# A minibinder against a DUF2849 domain-containing protein

Let us begin with the surface the binder covered. It belonged to a DUF2849 domain-containing protein from Alphaproteobacteria, and it took in a loop between two strands near the N terminus, a patch from the middle of the chain, and a short helix leading into the C-terminal tail. Across it lay a minibinder of 92 residues and four helices.

The target sequence: MAKKLKGELFYLSANDLKTGEVVYYSNKSWSKNLKEARVIRREEIEEFERIAELNEKKCKIISPIFVELSDDGKIKKLRDIIRYKGITF

The starting binder: SKEAKRLIEEMFENIGGHFNMFLSYVNPMESLEKAAEKLKEKLIKLLGEGMKGAIDKFVSLLMRLFERWKKKNPELWKALEKEAEEDAAAAQ

A model of the two together, with the target as the first chain:
Amino acid sequence: MAKKLKGELFYLSANDLKTGEVVYYSNKSWSKNLKEARVIRREEIEEFERIAELNEKKCKIISPIFVELSDDGKIKKLRDIIRYKGITF
Amino acid sequence: SKEAKRLIEEMFENIGGHFNMFLSYVNPMESLEKAAEKLKEKLIKLLGEGMKGAIDKFVSLLMRLFERWKKKNPELWKALEKEAEEDAAAAQ
């Protein structure tokens, strides 16, 4: 998991299991508000992988991913931007 | 279990929100069926084998909705394909 990640700064994101809403890890909780998202450094990835696994096992969230940030702190990848904005059908 | 059944029922009620979850499993360089299988496996682990039938229906619906989104948004899909190709090349 960590070996495939590029970049130095990330958000930890997932989906709320009940609602499907995109959420971001903050101070020991999950928030829909991107402004509350905790910035995670590359060297912290393994720690936050463990946190994500525990939260998924407790059925709080599903599908945790690390969202790469650009140097200016914005979401870098198109998939992650689309996910943040929400897709509709 | 009753809790697992309640969870899957609530997930169906919120299918629109979960539509975005499916995107986390999509790899434009692989089939959408592969993404669906990965999500099914995850949900079975969380909700249990007894929910497999409901999970199959839930994920199939998400995949069909995503195919519709793909057809409505060909430029975004093409851009996602390009990004995935670039990521794969960089990883090699």
């Amino acid at each position: 998991m960590a070996k495939k990640l590029k970049g130095e700064l990330f958000y930890l994101s997932a989906n709320d299991l009940k609602t499907g809403e995109v959420v971001y890890y903050s101070n020991k909780s999950w928030s829909k508000n991107l402004k509350e998202a905790r910035v995670i450094r590359r060297e912290e990835i393994e720690e936050f992988e463990r946190i994500a696994e525990l939260n998924e096992k407790k059925c709080k969230i599903i599908s945790p991913i690390f969202v790469e940030l650009s140097d200016d702190g914005k979401i870098k990848k198109l998939r992650d931007i689309i996910r943040y904005k929400g897709i509709t059908f | 279990s009753k809790e697992a059944k309640r969870l899957i029922e609530e997930m169906f009620e919120n299918i629109g929100g979960h539509f975005n979850m499916f995107l986390s499993y999509v790899n434009p360089m692989e089939s959408l069926e592969k993404a669906a299988e990965k999500l099914k496996e995850k949900l079975i682990k969380l909700l249990g084998e007894g929910m497999k039938g409901a999970i199959d229906k839930f994920v199939s619906l998400l995949m069909r909705l995503f195919e519709r989104w793909k057809k409505k948004n060909p430029e975004l899909w093409k851009a996602l394909e390009k990004e995935a190709e670039e990521d794969a090349a960089a990883a090699q």

All structures here were predicted, and every change in binding was a computational model's assessment of them, with nothing measured. Each step mutated the parent sequence, meaning the best binder up to that point, and was compared with it.

## Around the target's tail and N-terminal loop

We start in the binder's third helix, where F66D came out about level with the parent sequence by the score. The phenylalanine had only grazed the target's I87, and the aspartate made no lasting contact. Nearby, binder N20 lost its hydrogen bond to the I87 backbone, while binder K72 settled against target F89. These and other shifts had little net effect, and F66 stayed.

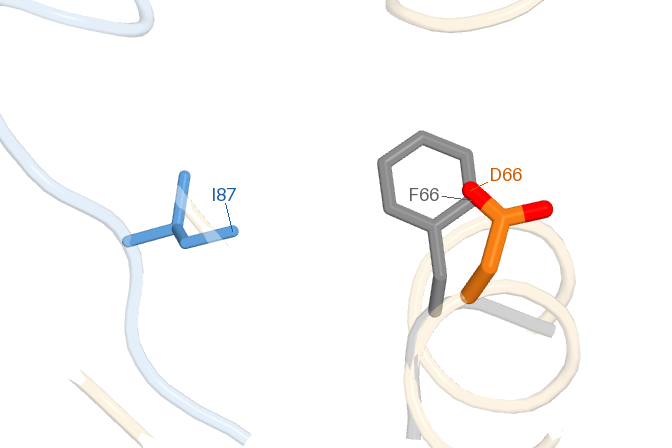
F66D beside target I87, with the old side chain in gray, the new one in orange and the target in blue. Only one of the repeated predictions is pictured each time, with dashes for its possible hydrogen bonds; the text goes by what most predictions agree on, which may be fewer bonds.

Over in the first helix, L7Y+E10Q was neither superior nor inferior by the score. Both original residues had rested against the target's K18. Glutamine kept that contact, and the larger tyrosine spread onto target L17 and C59 as well. Covering more surface brought no predicted benefit here, and the pair was dropped.

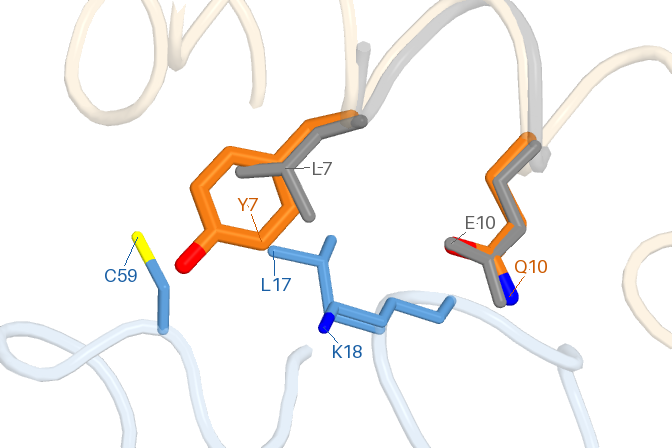
L7Y+E10Q with target residues L17, K18 and C59.

## The target's C-terminal helix and tail

S24N, farther along the first helix, left the score essentially unchanged. Serine had hydrogen-bonded to the target's R83. Asparagine kept that bond, packed against the arginine and added bonds to target N15 and S63. A polar group gives up water to make such bonds, which may be why they earned nothing. The serine remained.

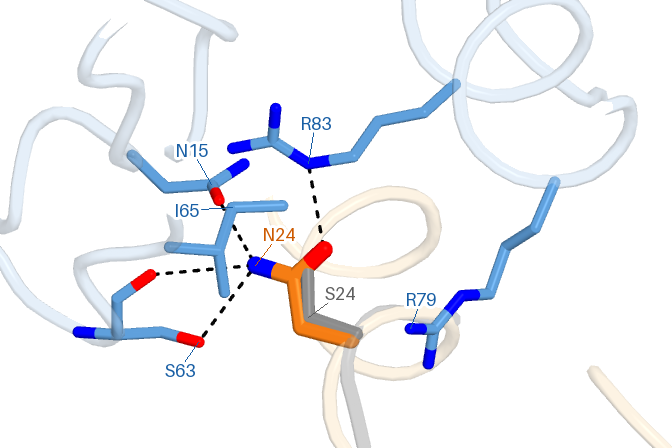
S24N among target residues N15, S63, I65, R79 and R83.

The next step, K72L in the third helix, tied with the parent sequence and was not kept. Lysine had just brushed the target's F89, and leucine found no steady partner, so there was little to lose and nothing was gained.

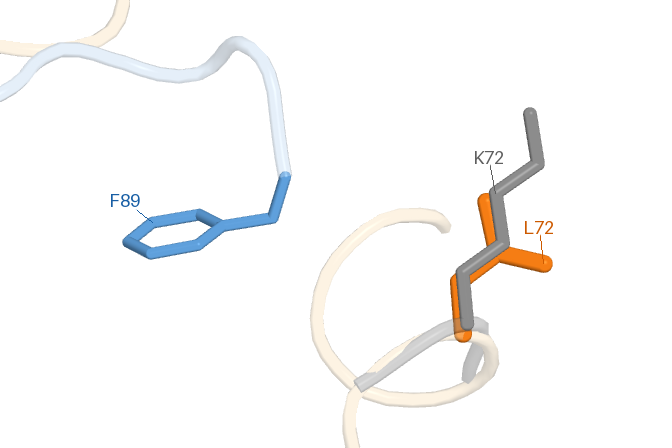
K72L near target F89.

In the fourth helix, L80M also scored on a par with the parent sequence. The branched leucine had touched target L78, R79 and I82, whereas the flexible methionine touched only I82. Meanwhile, binder L23 exchanged its packing on R79 for a hydrogen bond from its own backbone. The narrower contact was tolerated, but leucine stayed.

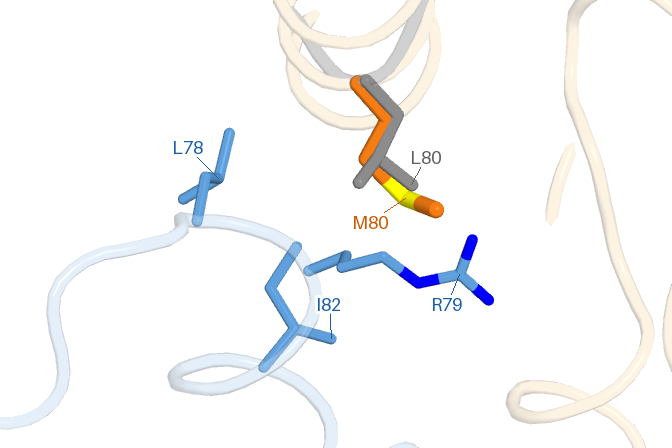
L80M facing target L78, R79 and I82.

Then came N20Y+E83F, in the first and fourth helices, and it was far inferior by the score. Consider what the binder's E83 had been doing. It lay against target K77 and L78 and hydrogen-bonded to the backbone of L78 and R79, at the start of a helix, where exposed amides suit a carboxylate. Phenylalanine could make no such bonds and kept only the packing on L78.

At binder position 20, tyrosine preserved the asparagine's contacts with target G86 and I87, adding packing on I87 and a bond to the T88 backbone. Yet binder L23 stopped packing on target R79, I82 and R83. The lost glutamate bonds, crowding by the new rings, or both could have been responsible, since neither mutation was tried alone. Both were discarded.

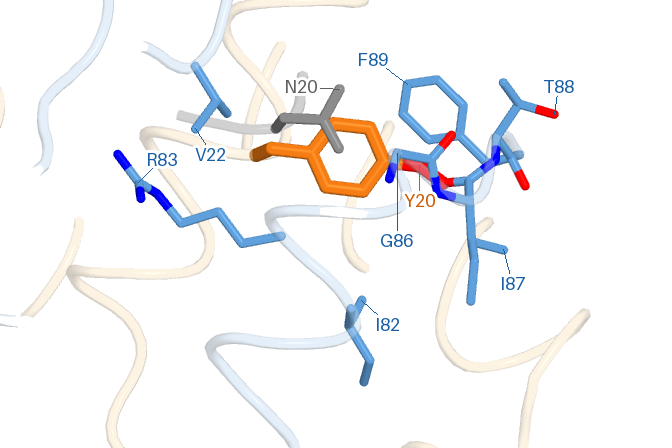
N20Y with nearby target residues, including I82, R83, G86, I87 and T88.

## The N-terminal loop and the I62 patch

N14S+L43Y, in the first and second helices, proved inferior by a wide margin and was rejected. The mutated positions themselves explained little. Serine, like asparagine, bonded to the target's K18 backbone and touched T19, and tyrosine, like leucine, lay on target I62. The losses were elsewhere: binder M11 left target L17, binder H18 lost its bond to the target's G20 backbone, and binder L23 came off target R79. Perhaps the bulky ring or the shortened side chain altered how the first helix sat, but their effects could not be separated.

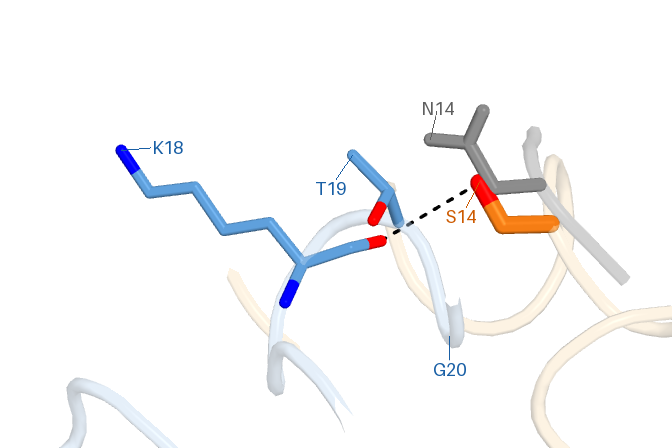
N14S beside target K18, T19 and G20.

With Y25H+L43I, the score stayed about where it was. Histidine, at the end of the first helix, reproduced the tyrosine's hydrogen bond and packing with target S63. Isoleucine took over the contact with target I62, and binder K42 gained a touch on S63. This patch apparently accepted replacements of similar chemistry, though neither was carried forward.

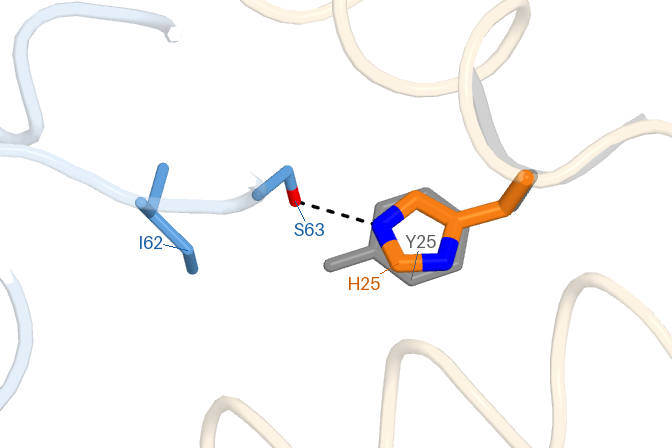
Y25H next to target I62 and S63.

Back near the start of the first helix, L7I matched the parent sequence by the score. Isoleucine kept the leucine's contact with target K18 and added L17. As with tyrosine at this position, the extra contact made no appreciable difference, so the starting binder was still the parent sequence.

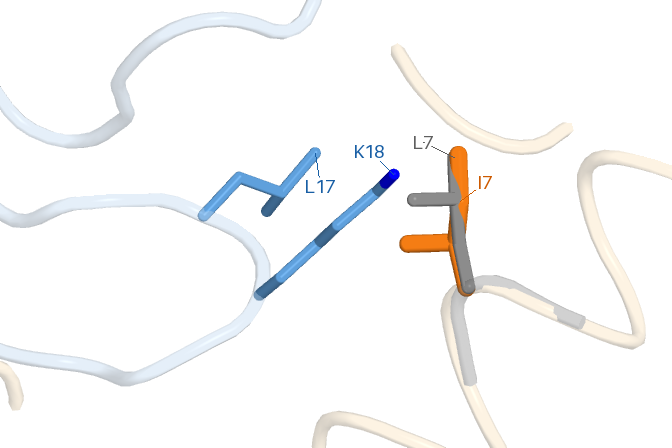
L7I against target L17 and K18.

## Where the first helix meets the target's C terminus

L23Y was superior by the score and became the new parent sequence. Leucine had packed against R79, I82 and R83 on the target's helix. Tyrosine held all of these, extended to I87 in the tail, and hydrogen-bonded through its hydroxyl to the R79 backbone, while its own backbone also bonded to that arginine. Next door, binder S24 gained bonds to target N15 and R79, and farther away binder L7 met target L17. A plausible reading is that this site suited a ring that could cover nonpolar surface and also anchor its polar tip.

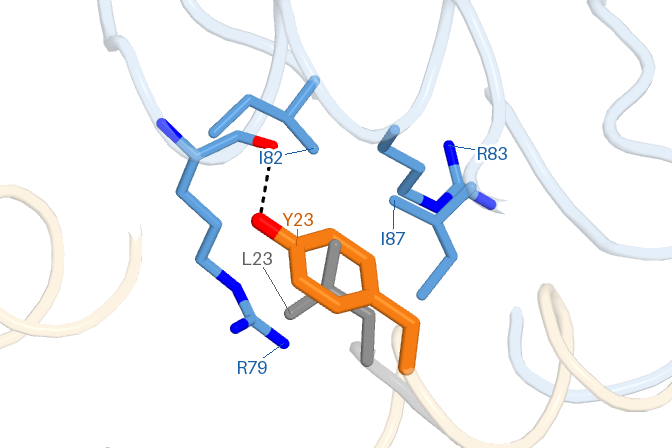
L23Y among target R79, I82, R83 and I87.

One helical turn away, F19I was added to that design. It too was superior, and it was kept. Phenylalanine had lain across target I87, T88 and F89, whereas isoleucine touched just I87 and F89. The backbone of binder N20 now hydrogen-bonded to target N15, although binder L7 lost target L17 again. Notice that the smaller side chain did better while touching less. It may have let the helix settle more comfortably while still offering the tail a hydrophobic partner.

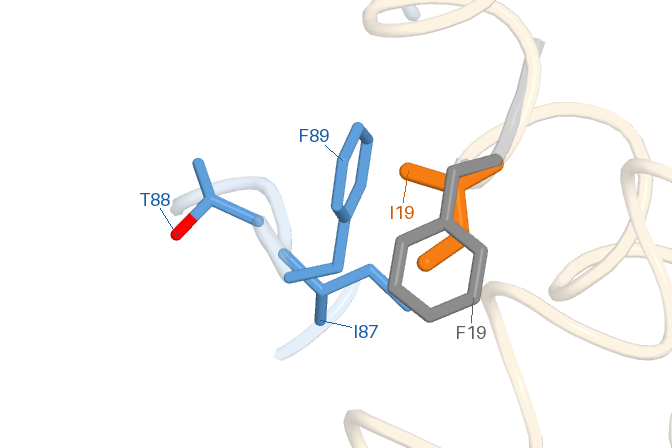
F19I beside target I87, T88 and F89.

## The binder's third and fourth helices

E85K reversed a charge in the fourth helix and made no real difference to the score. Neither glutamate nor lysine had a stable contact with the target, which fitted that result, and the mutation was left behind.

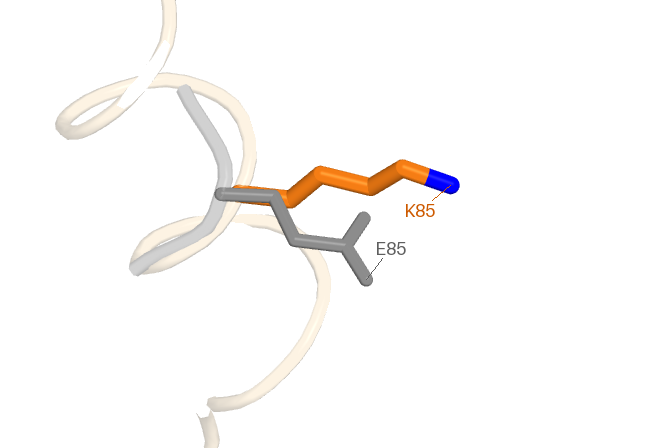
E85K, with no target residue near enough to be drawn.

Nor did R68A, in the third helix, move the score appreciably. Both the long arginine and the small alanine made only glancing contact with target F89, suggesting that this side chain contributed little to the interface. R68 was retained.

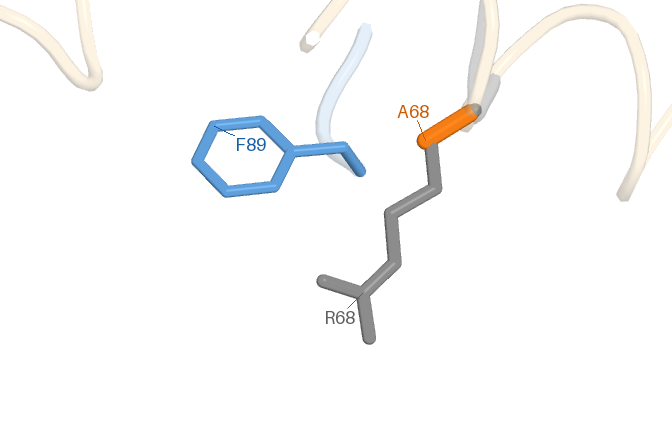
R68A near target F89.

## From the loop to the tail

In the first helix, N14H scored about even with the parent sequence and was set aside. Histidine still packed on target T19 but lacked the asparagine's hydrogen bond to the K18 backbone. That particular bond therefore seemed dispensable in this setting.

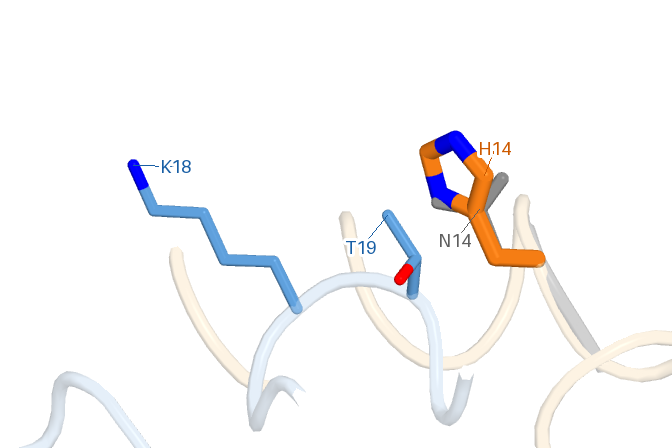
N14H alongside target K18 and T19.

Returning to binder position 19, I19E was inferior by the score. Glutamate reached the same target residues as isoleucine, I87 and F89, but it placed a charge against hydrophobic side chains, probably at a cost in lost hydration. Binder N20 also lost its backbone bond to target N15, while picking up contact with V22. Of the three residues seen here, the compact, nonpolar isoleucine fared best, and it stayed.

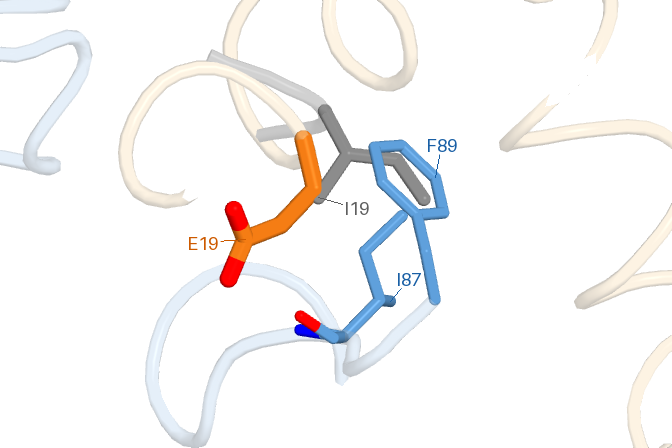
I19E against target I87 and F89.

L65D put an acid in the third helix, and the result was comparable to the parent sequence. Aspartate touched target F89 as leucine had, and elsewhere binder E10 formed a salt bridge with target K18. A charge beside F89 was thus tolerated from this position, possibly because it had better access to water than at position 19. The mutation was not adopted.

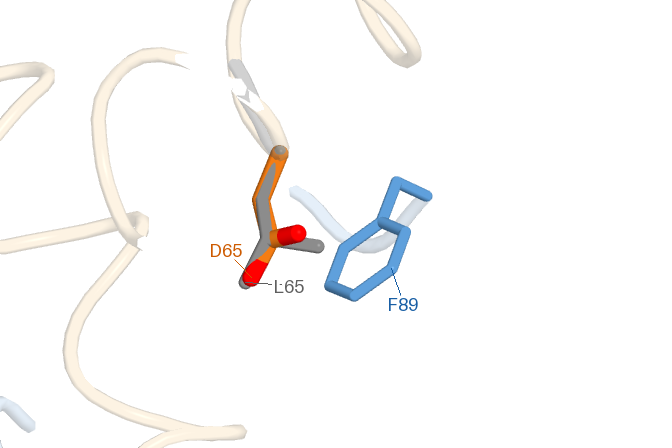
L65D next to target F89.

## The site around target R79

Y23L restored the original leucine, now with I19 present, and the score placed it as inferior to the parent sequence. Leucine packed on target R79, I82, R83 and I87, just as tyrosine had, but the hydrogen bonds with R79 were gone. Binder N20 and S24 also lost their bonds to target N15, and binder M21 slipped off target L17. Reaching I87 was evidently not enough, so the tyrosine's advantage more likely lay in its hydrogen bonding and the way it positioned its neighbors. Y23 was kept.

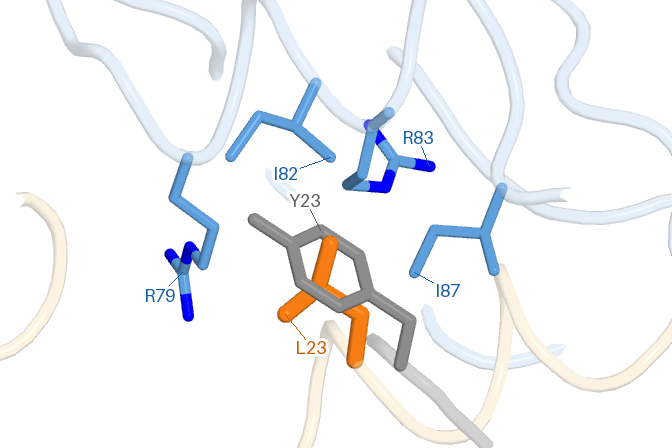
Y23L with target R79, I82, R83 and I87.

## Along the loop from target L17 to G20

E10K, in the first helix, was neither better nor worse by the score. Lysine leaned on the target's K18 much as glutamate had. Like charges might be expected to repel, but long, flexible side chains can touch while pointing their tips apart, which may have happened here. The parent sequence kept E10.

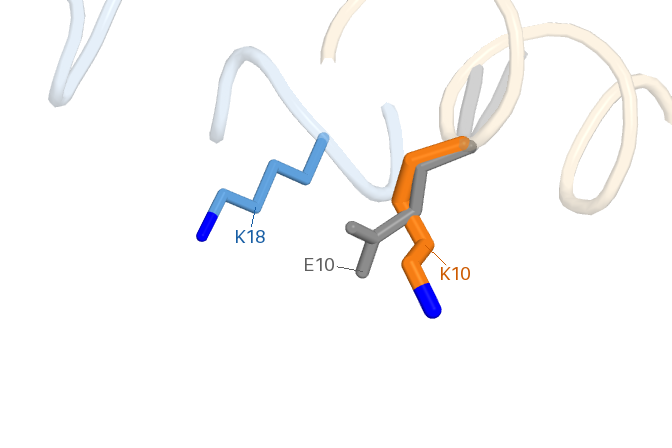
E10K beside target K18.

Two turns along that helix, G17T+H18Q came out superior by the score, and both mutations were adopted. Glycine had only skimmed target T19, G20 and E21. Threonine supplied a side chain that hydrogen-bonded to the T19 backbone and packed on E21.

At binder position 18, histidine had bonded to the backbone of target L17 and G20. Glutamine kept the L17 bond, traded G20 for K18, and still packed on T19 and G20, while its main chain bonded to that of T19. A loop often leaves backbone groups free, and these neutral polar residues seemed to match them well. Because they arrived together, neither could be credited alone.

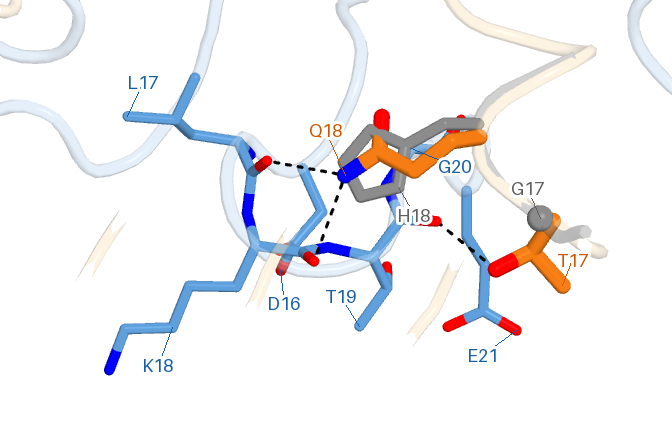
G17T+H18Q along target residues D16 through E21.

## The whole interface

The best design carried G17T+H18Q+F19I+L23Y. By the score it was far superior to the starting binder, and its interface was predicted with confidence.

Its sequence: SKEAKRLIEEMFENIGTQINMFYSYVNPMESLEKAAEKLKEKLIKLLGEGMKGAIDKFVSLLMRLFERWKKKNPELWKALEKEAEEDAAAAQ

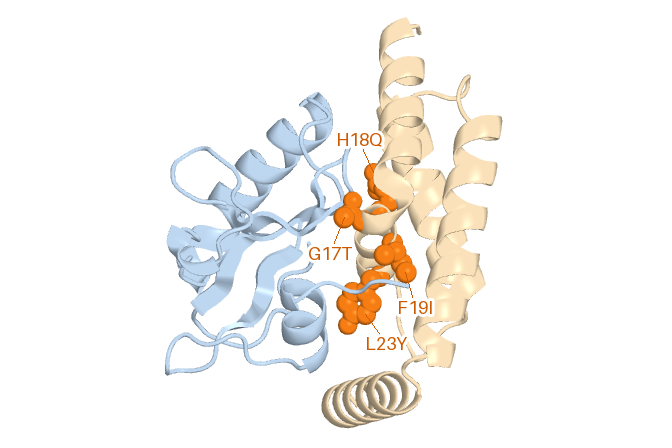
The final complex, with the target in pale blue, the binder in pale orange and the side chains changed by G17T+H18Q+F19I+L23Y as orange spheres.

So what did this target want from a binder? Every gain came from a short stretch of the binder's first helix. The predictions favored tyrosine at position 23, packed between the target's helix and tail and bonded to R79. They favored a compact hydrophobic residue, isoleucine, at 19 against target I87 and F89. At 17 and 18 they favored threonine and glutamine, tested only as a pair, bonding to the backbone of the target's loop.

Around that center, the favored design kept an aliphatic residue at binder position 43 on target I62, leucine at 80 on the target's helix, asparagine at 20 bonded to the tail, and glutamate at 83 bonded to the backbone of target L78 and R79. The mutations tried at binder positions 7, 10, 24, 25, 65, 66, 68, 72, 80 and 85 changed little, even when they added contacts.

The predictions argued against glutamate at 19 or a return to leucine at 23, and most strongly against N20Y+E83F and N14S+L43Y. Both pairs introduced aromatic bulk, and both came with lost contacts elsewhere on the first helix. In these models, how well that helix sat on the target appeared to matter more than how much any single side chain touched.